# Fitting an antibody to the strands of a putative redox protein

A glutamate on one strand of the target met the starting antibody at a crowded spot, hydrogen bonded to one heavy-chain loop and touched by another. The target was a putative redox protein from Alphaproteobacteria, annotated as a regulator of disulfide bond formation.

Target sequence: MTTADRELDVRGLQCPLPVLRARKILLSMRAGEVLCVLADDPMAAIDLPHFCHENGHLHLGLTHLDGAQLHRIRRGPDRT

Starting antibody Fv: VH: QITLKESGPTLVKPTQTLTLTCTVSGFSSTIKLDHWIRQPPGKALEWLGVILNDGRTVYNAAFMSRLTITKDNSKNQVVLTMNNMDPVDTATYYCARTELAIGTLAYWGQGTLVTVSS VL: DIQMTQSPSSLSASVGDRVTITCKASQDISFYLAWYQQKPGKAPKLLIYDADTRFTGVPDRFSGSGYGTDFTFTISSLQPEDIATYFCQQHDNLPGTFGQGTKLEIK

Predicted complex (target, then binder):
């Protein structure tokens, strides 16, 4: 895993929009693909990892960008 | 093929302004974090700053009074401007791009040596 | 800014030796620590990110470990082509600060 498969810039959006936008994109992706999300709502740093845990996606990490956040998320397997 | 290449003058006189251009090719990313980093001869790497795809910048506080990073999206270029150059600013200057999936610097230009001398 | 301190500043070792370099962060950076190799006259090359994850194409002899403030980089069996300077870098927060480097030489 060395490149992002999809990218989403949600800076300027506040809870719950960053998670809702990320969820929409992740549902369109294949399992194992990586989504990178750029956000600046402080709540996204809490909400995105929590959403990933609850929905079977892997939150790979977070890089802080002086008031912004770059989240790396691996799309989980499809659920039956 | 992803490449970054620094271009600009290799010799600058004290007090002059340095302008370096990083040309990026082979990338299709819409989120871009492009950095300038320098390395004085025989010394550690010094991070100078980053510019995001929307033009927002973050600068190293030690340099922010004389440092500007801009971009020209139509030319895939990132430009470093550094005012009031001094011989201590002699260094190899690199541009680099964050690999988004890993969150750090996987893509580096070859670097360009800038000498500040009378 | 998060300060990164490497030890040692230079190191001599023989081919086949195990080499260990350490890096200490001035504050908790979780696992967001990268290691780079830089050969003379060349740009740095990413080896390890997220403390212990090898970048694509990096040989198995290079490894990393650590969490929080104390990190270790290891070359399990030194090869002649491993002569370089090695840098740690935190990638938890901007500015992504670098250690001062460890110059590795072959005896």
């Amino acid at each position: 895993m060395t490149t992002a498969d999809r990218e989403l810039d949600v800076r300027g959006l506040q809870c719950p929009l960053p998670v809702l936008r990320a969820r929409k994109i992740l549902l369109s992706m294949r399992a194992g693909e990586v989504l990178c999300v750029l956000a600046d709502d402080p709540m996204a740093a809490i909400d995105l990892p929590h959403f990933c845990h609850e929905n079977g996606h892997l939150h790979l990490g977070l890089t802080h960008l002086d008031g912004a956040q770059l989240h790396r998320i691996r799309r989980g397997p499809d659920r039956t | 093929q992803i490449t970054l290449k620094e271009s600009g003058p290799t010799l600058v006189k004290p007090t002059q302004t340095l302008t370096l251009t990083c040309t990026v090719s082979g990338f299709s990313s819409t989120i871009k974090l492009d950095h300038w980093i320098r390395q004085p001869p025989g010394k550690a790497l010094e991070w100078l700053g980053v510019i995001l795809n929307d033009g927002r910048t973050v600068y190293n506080a030690a340099f922010m009074s004389r440092l500007t990073i801009t971009k020209d999206n139509s030319k895939n270029q990132v430009v470093l401007t550094m005012n009031n150059m001094d011989p201590v600013d002699t260094a190899t200057y690199y541009c680099a791009r964050t690999e988004l999936a890993i969150g750090t610097l996987a893509y580096w230009g070859q670097g360009t040596l800038v000498t500040v001398s009378s | 800014d998060i300060q990164m301190t490497q030890s040692p500043s230079s190191l001599s070792a023989s081919v086949g030796d195990r080499v260990t370099i350490t890096c200490k962060a001035s504050q908790d950076i979780s696992f967001y620590l990268a290691w780079y190799q830089q050969k003379p006259g060349k740009a740095p090359k990413l080896l390890i990110y997220d403390a212990d994850t090898r970048f694509t194409g990096v040989p198995d002899r290079f490894s990393g470990s650590g969490y929080g403030t104390d990190f270790t980089f290891t070359i399990s069996s030194l090869q002649p082509e491993d002569i370089a300077t090695y840098f740690c870098q935190q990638h938890d927060n901007l500015p992504g600060t670098f250690g001062q480097g460890t110059k590795l030489e072959i005896k």

All structures and effects on binding described here came from computational prediction, not from laboratory measurement. HC and LC mark the antibody's heavy and light chains, each numbered sequentially. Every mutant was built on the reference, the best design up to that point, and compared with it. Only improvements were carried forward.

## The heavy-chain loops and the light-chain framework

With HC I102E + LC Y49R applied, predicted binding was sharply reduced. In the reference, the backbone of HC I102 in CDR-H3 hydrogen bonded to target R72, which the framework residue LC Y49 grazed. The mutant put two new charges near that arginine, but it could not be placed reliably, and neither mutation could be blamed alone.

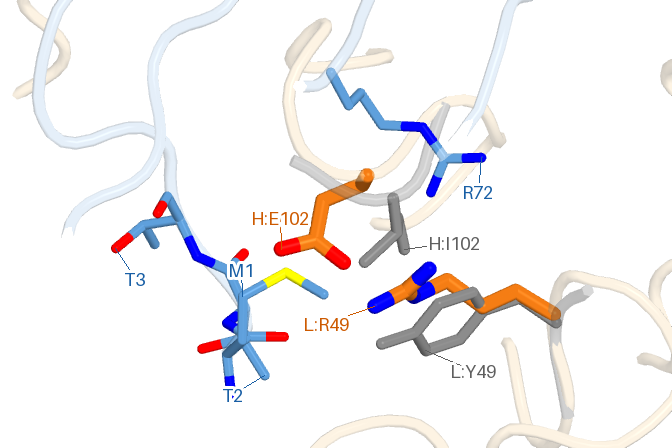
HC I102E + LC Y49R laid onto the reference pose, with old side chains in gray, new ones in orange, and target M1, T2, T3 and R72 in blue. Throughout, dashed lines are the polar contacts of just the one model drawn; some don't hold up in repeat predictions, and the text doesn't count them.

For HC N53R, the computed result was a large loss relative to the reference. HC N53 in CDR-H2 had no consistent target contact, and the mutant's binding position was uncertain, so contacts did not explain the loss. A long, positive side chain may have been unwelcome near target R11.

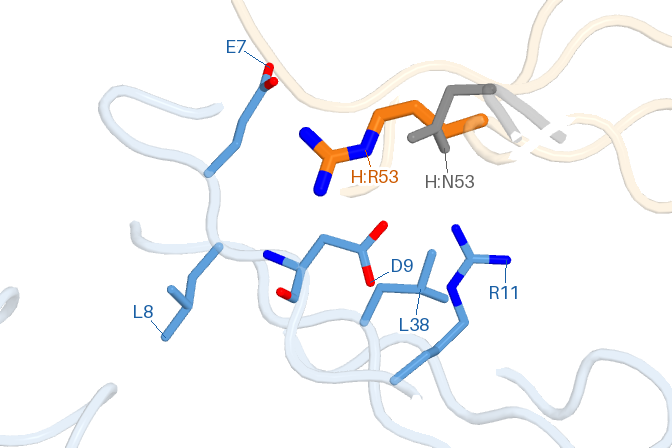
HC N53R laid onto the reference pose, with target E7, D9 and R11.

Judged against the reference, HC L100T conferred much weaker predicted binding. The CDR-H3 leucine had rested against target E7, C36 and L70, spanning neighboring strands. No dependable arrangement emerged for threonine, which was probably too short and polar to cover that patch.

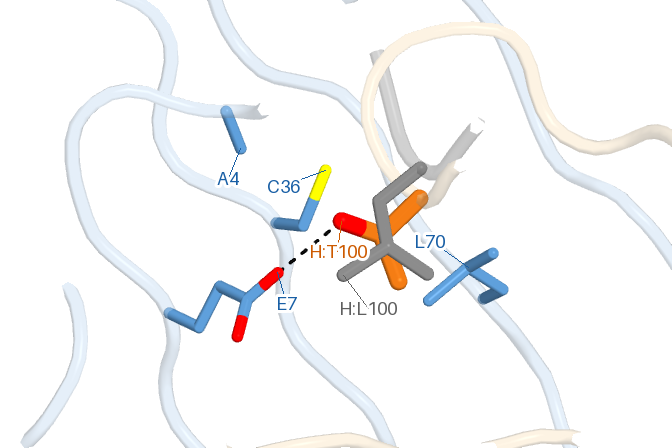
HC L100T with target A4, E7, C36 and L70.

When the binder carried HC E99H, its predicted affinity rose. The CDR-H3 glutamate had touched target T2 and T3 and hydrogen bonded to the backbone of target A4. Histidine lay against target T3 and bonded to its backbone instead.

Nearby, HC A101 traded packing against target T3 for a backbone hydrogen bond with it and reached target V34, while HC Y107 also met target T3. LC Y32 and LC D92 each gave up some contact. A closer fit between CDR-H3 and the target's N-terminal segment plausibly outweighed those losses, and this mutant became the reference.

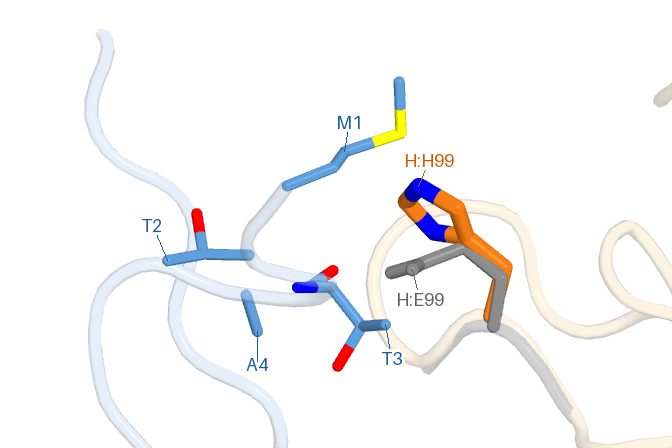
HC E99H with target M1, T2, T3 and A4.

With HC S29K + HC L33W applied, modelled binding fell steeply. In CDR-H1, the serine had hydrogen bonded to target E7 and the leucine had leaned on target L65. Lysine might have broken the bond, or tryptophan crowded the contact, but the mutant's uncertain placement left both possibilities open.

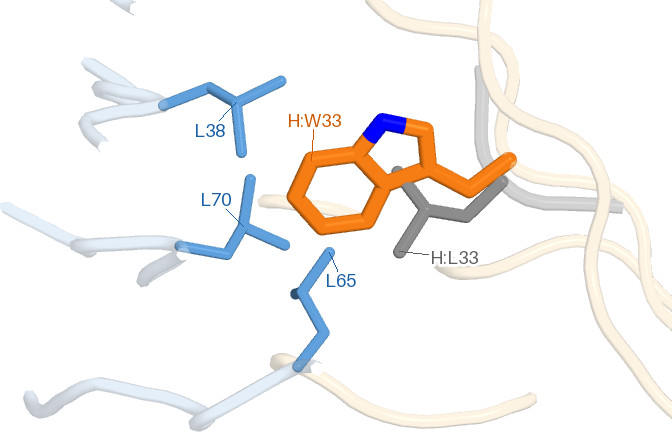
HC L33W laid onto the reference pose, with target L38, L65 and L70.

For HC I31L, the prediction was a large loss. The CDR-H1 isoleucine had bonded through its backbone to target E7 and nestled against target E7, D9 and L38. Leucine, equally large and hydrophobic, gave no trustworthy complex, suggesting that the position of the side-chain branch mattered.

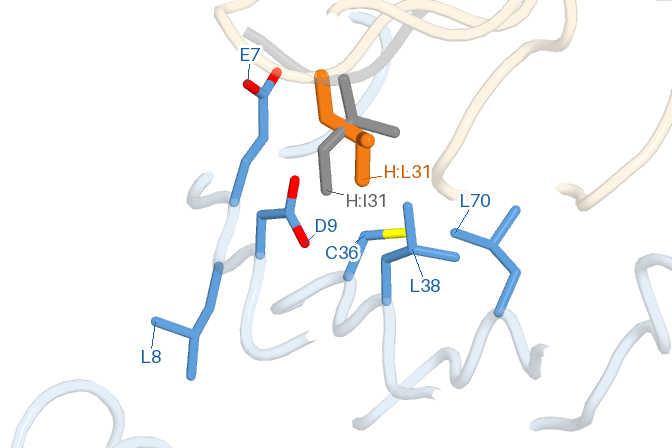
HC I31L with target E7, L8, D9 and L38.

Compared with the reference, HC R56D left predicted binding about the same. The CDR-H2 arginine had sat near the like charge of target R11 while bonding to the backbone of target D66. Aspartate formed a salt bridge with target R11 instead, and HC H99 lost its bond to target T3. These changes may have cancelled out, and the arginine was retained.

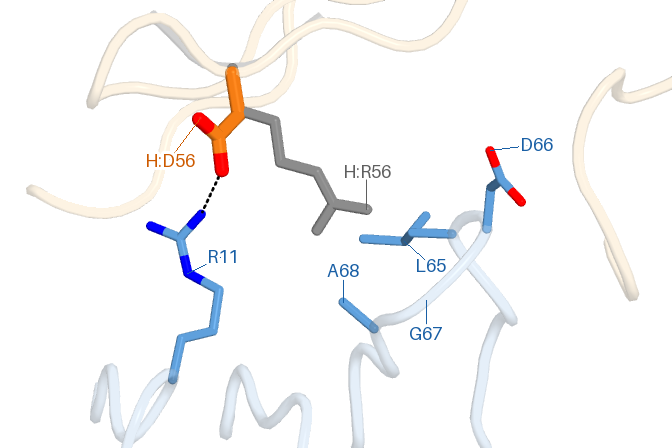
HC R56D with target R11, L65 and D66.

When the binder carried HC L100Y, its expected affinity dropped sharply. Leucine had contacted target T3, E7, C36 and L70, whereas the tyrosine mutant had no well-defined binding position. Together with the threonine result, this pointed to a site suited to a medium-sized aliphatic group.

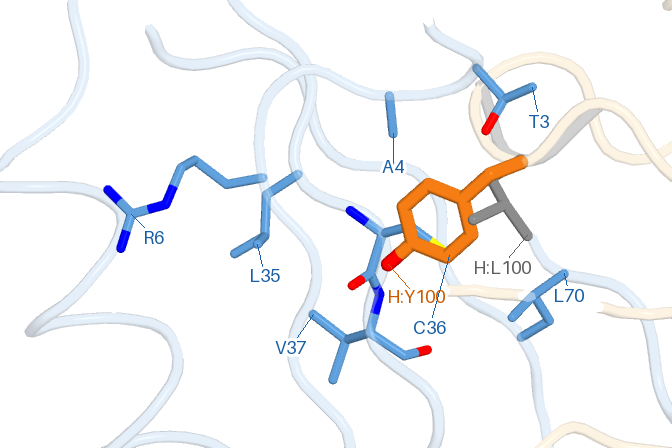
HC L100Y laid onto the reference pose, with target T3, C36 and L70.

With LC Y49R applied alone, predicted binding was greatly reduced, and the complex could not be modelled with confidence. Replacing a tyrosine at the fringe of target R72 with another positive charge may have caused repulsion. This mutation could have accounted for the earlier double mutant's loss, leaving the effect of HC I102E unknown.

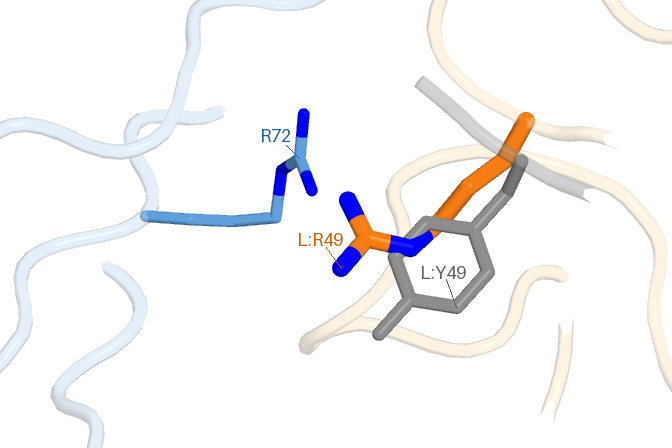
LC Y49R with target R72.

For HC T98S, the computed outcome was a large loss. The threonine had only brushed target T3 and L70, and the mutant's placement was unreliable, so contacts explained little. The missing methyl group may have helped to shape CDR-H3.

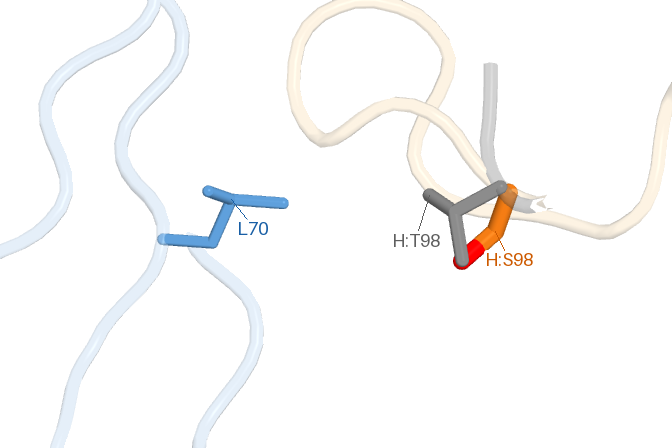
HC T98S laid onto the reference pose, with target L70.

Judged against the reference, HC H99L diminished predicted binding. Histidine had both touched target T3 and hydrogen bonded to its backbone. Leucine's contacts were unresolved, but its side chain could make no such bond. Since glutamate had also ranked below histidine, a polar ring seemed to suit this position.

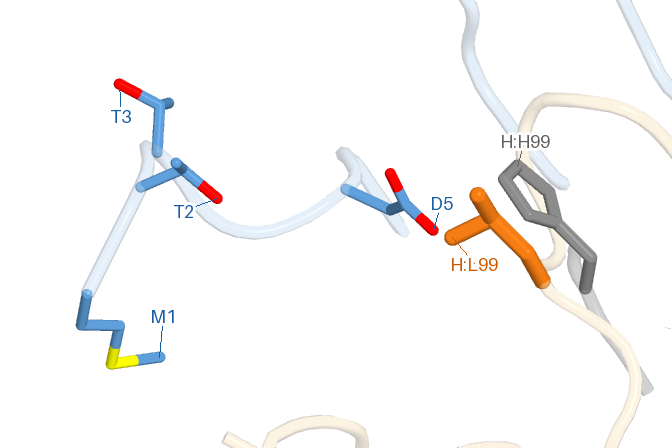
HC H99L with target M1, T2, T3 and D5.

When the binder carried HC I31K, its predicted affinity fell heavily. Although isoleucine had lain against the acidic target residues E7 and D9, lysine found no convincing fit. As with leucine, losing isoleucine's shape beside target L38 was a plausible cause.

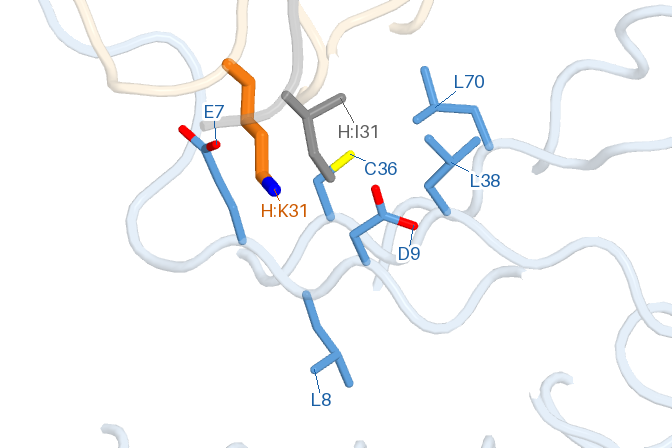
HC I31K laid onto the reference pose, with target E7, D9 and L38.

## The light-chain loops and the target's N-terminal segment

With LC F31K applied, predicted binding was greatly enhanced. The CDR-L1 phenylalanine had scarcely reached target L60, whereas lysine hydrogen bonded to that residue's backbone. A flexible hydrogen-bond donor apparently suited this strand better than a nonpolar ring. The mutant became the reference.

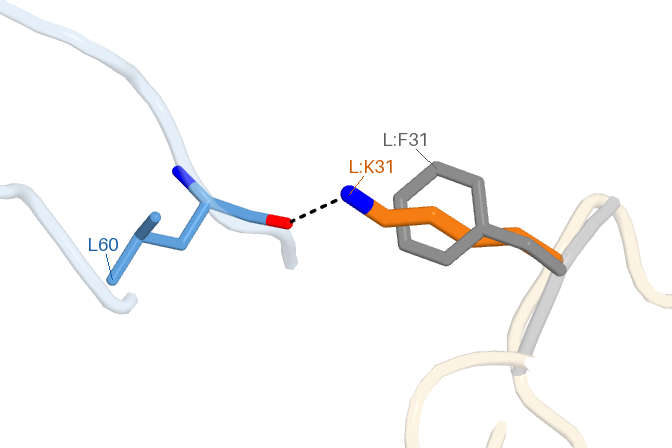
LC F31K with target L60.

For HC S29E + LC N93R, the computed result was a large gain. HC S29 had bonded to target E7. The new glutamate instead lay against target T2 and T3, bonding to both the side chain and backbone of the latter, despite the like charge of target E7 nearby. In CDR-L3, LC R93 rested on target H64 as asparagine had.

HC L52 lost contact with target L65, HC L100 its packing against target T3, and LC Y32 its bond to target L62. The glutamate's new bonds offered a possible explanation for the gain, but the two mutations were not tested separately. Both entered the reference.

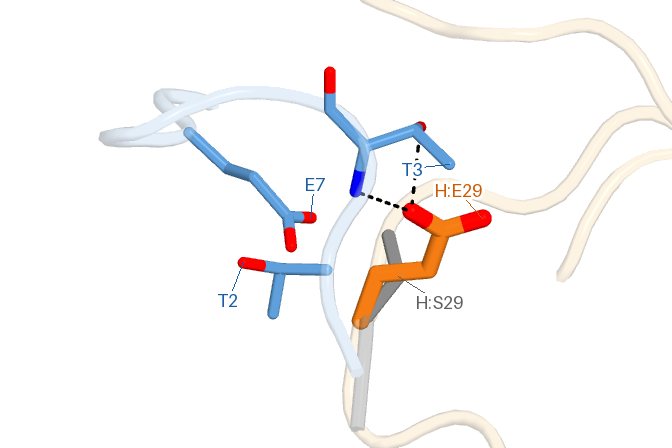
HC S29E with target T2, T3 and E7.

Set against this reference, HC E29Y gave far weaker predicted binding. Tyrosine lay against target E7 and gave up glutamate's hydrogen bonds to target T3, while neighboring HC S28 lost its bonds to the backbone of target M1. Glutamate therefore appeared to help hold the target's N-terminus against CDR-H1.

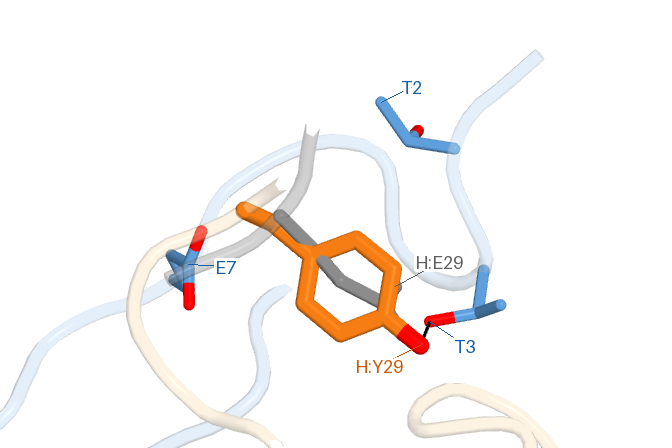
HC E29Y with target T2, T3 and E7.

When the binder carried HC L100F + LC K31R, its modelled affinity fell sharply. Phenylalanine kept contact with target T3 and C36, exchanged target E7 for L70, and added a backbone bond to target R72. Arginine lost lysine's bond to target L60 and found no steady replacement.

Some heavy-chain packing was gained elsewhere, but the salt bridge from LC D50 to target R72 disappeared, as did the contacts of HC V58 with target D66 and LC Y32 with target G61. Either mutation could have driven this rearrangement.

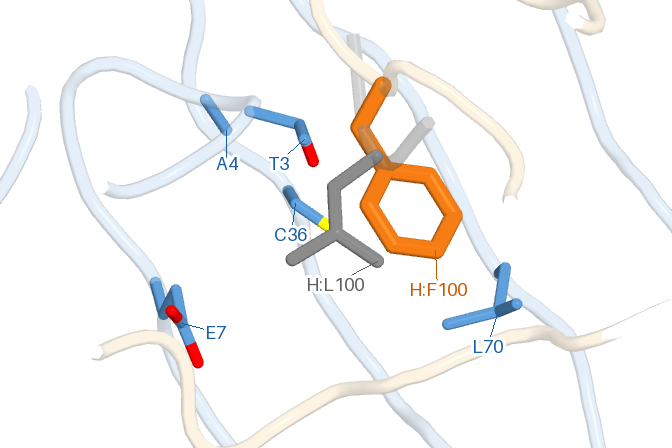
HC L100F with target T3, E7, C36 and L70.

With LC G96F applied, predicted binding was enhanced. The CDR-L3 glycine had made no lasting contact, whereas phenylalanine reached target T63. The backbone of HC G103 also bonded to target T63, and LC Y32 regained its bond to the backbone of target L62. The ring probably filled unused space and steadied the surrounding loops. The mutation was kept.

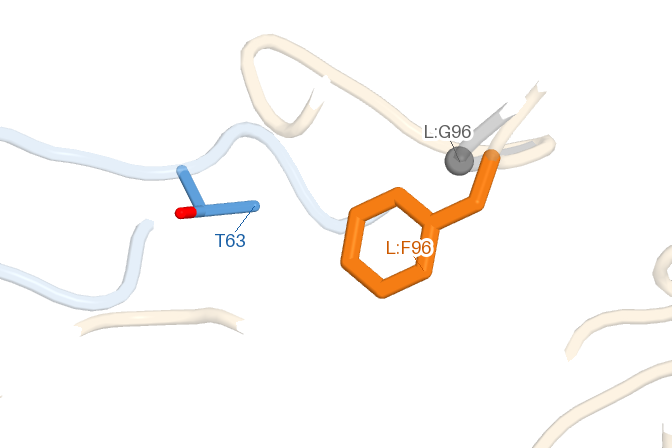
LC G96F with target T63.

## The whole interface

The best design overall carried HC S29E + HC E99H + LC F31K + LC N93R + LC G96F. It was predicted to bind far better than the start, and its interface was modelled with confidence.

Final antibody Fv: VH: QITLKESGPTLVKPTQTLTLTCTVSGFSETIKLDHWIRQPPGKALEWLGVILNDGRTVYNAAFMSRLTITKDNSKNQVVLTMNNMDPVDTATYYCARTHLAIGTLAYWGQGTLVTVSS VL: DIQMTQSPSSLSASVGDRVTITCKASQDISKYLAWYQQKPGKAPKLLIYDADTRFTGVPDRFSGSGYGTDFTFTISSLQPEDIATYFCQQHDRLPFTFGQGTKLEIK

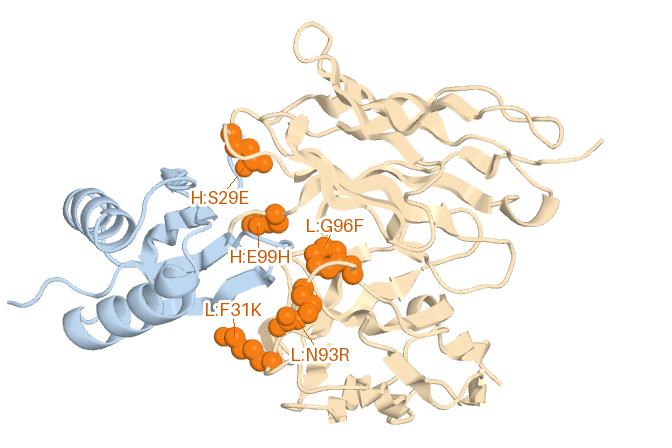
The final complex, with the target in pale blue, the binder in pale orange, and side chains that differ from the start as orange spheres.

On the heavy chain, the predictions favored closely fitted aliphatic side chains: HC I31 against target E7 and L38, and HC L100 against target E7, C36 and L70. At target T3 they favored polar partners, the hydrogen-bond acceptor HC E29 and the ring of HC H99.

On the light chain, they favored lysine at LC 31 for the backbone of target L60 and phenylalanine at LC 96 against target T63. Backbone bonds from LC D92 and LC L94 to target H64 were present in both the starting and final designs, as were salt bridges from LC D50 to target R72 and HC D54 to target R11.

The predictions argued against reshaping HC I31 or HC L100, trimming HC T98, placing tyrosine at HC 29 or leucine at HC 99, and introducing arginine at HC 53 or LC 49, near the target's own arginines.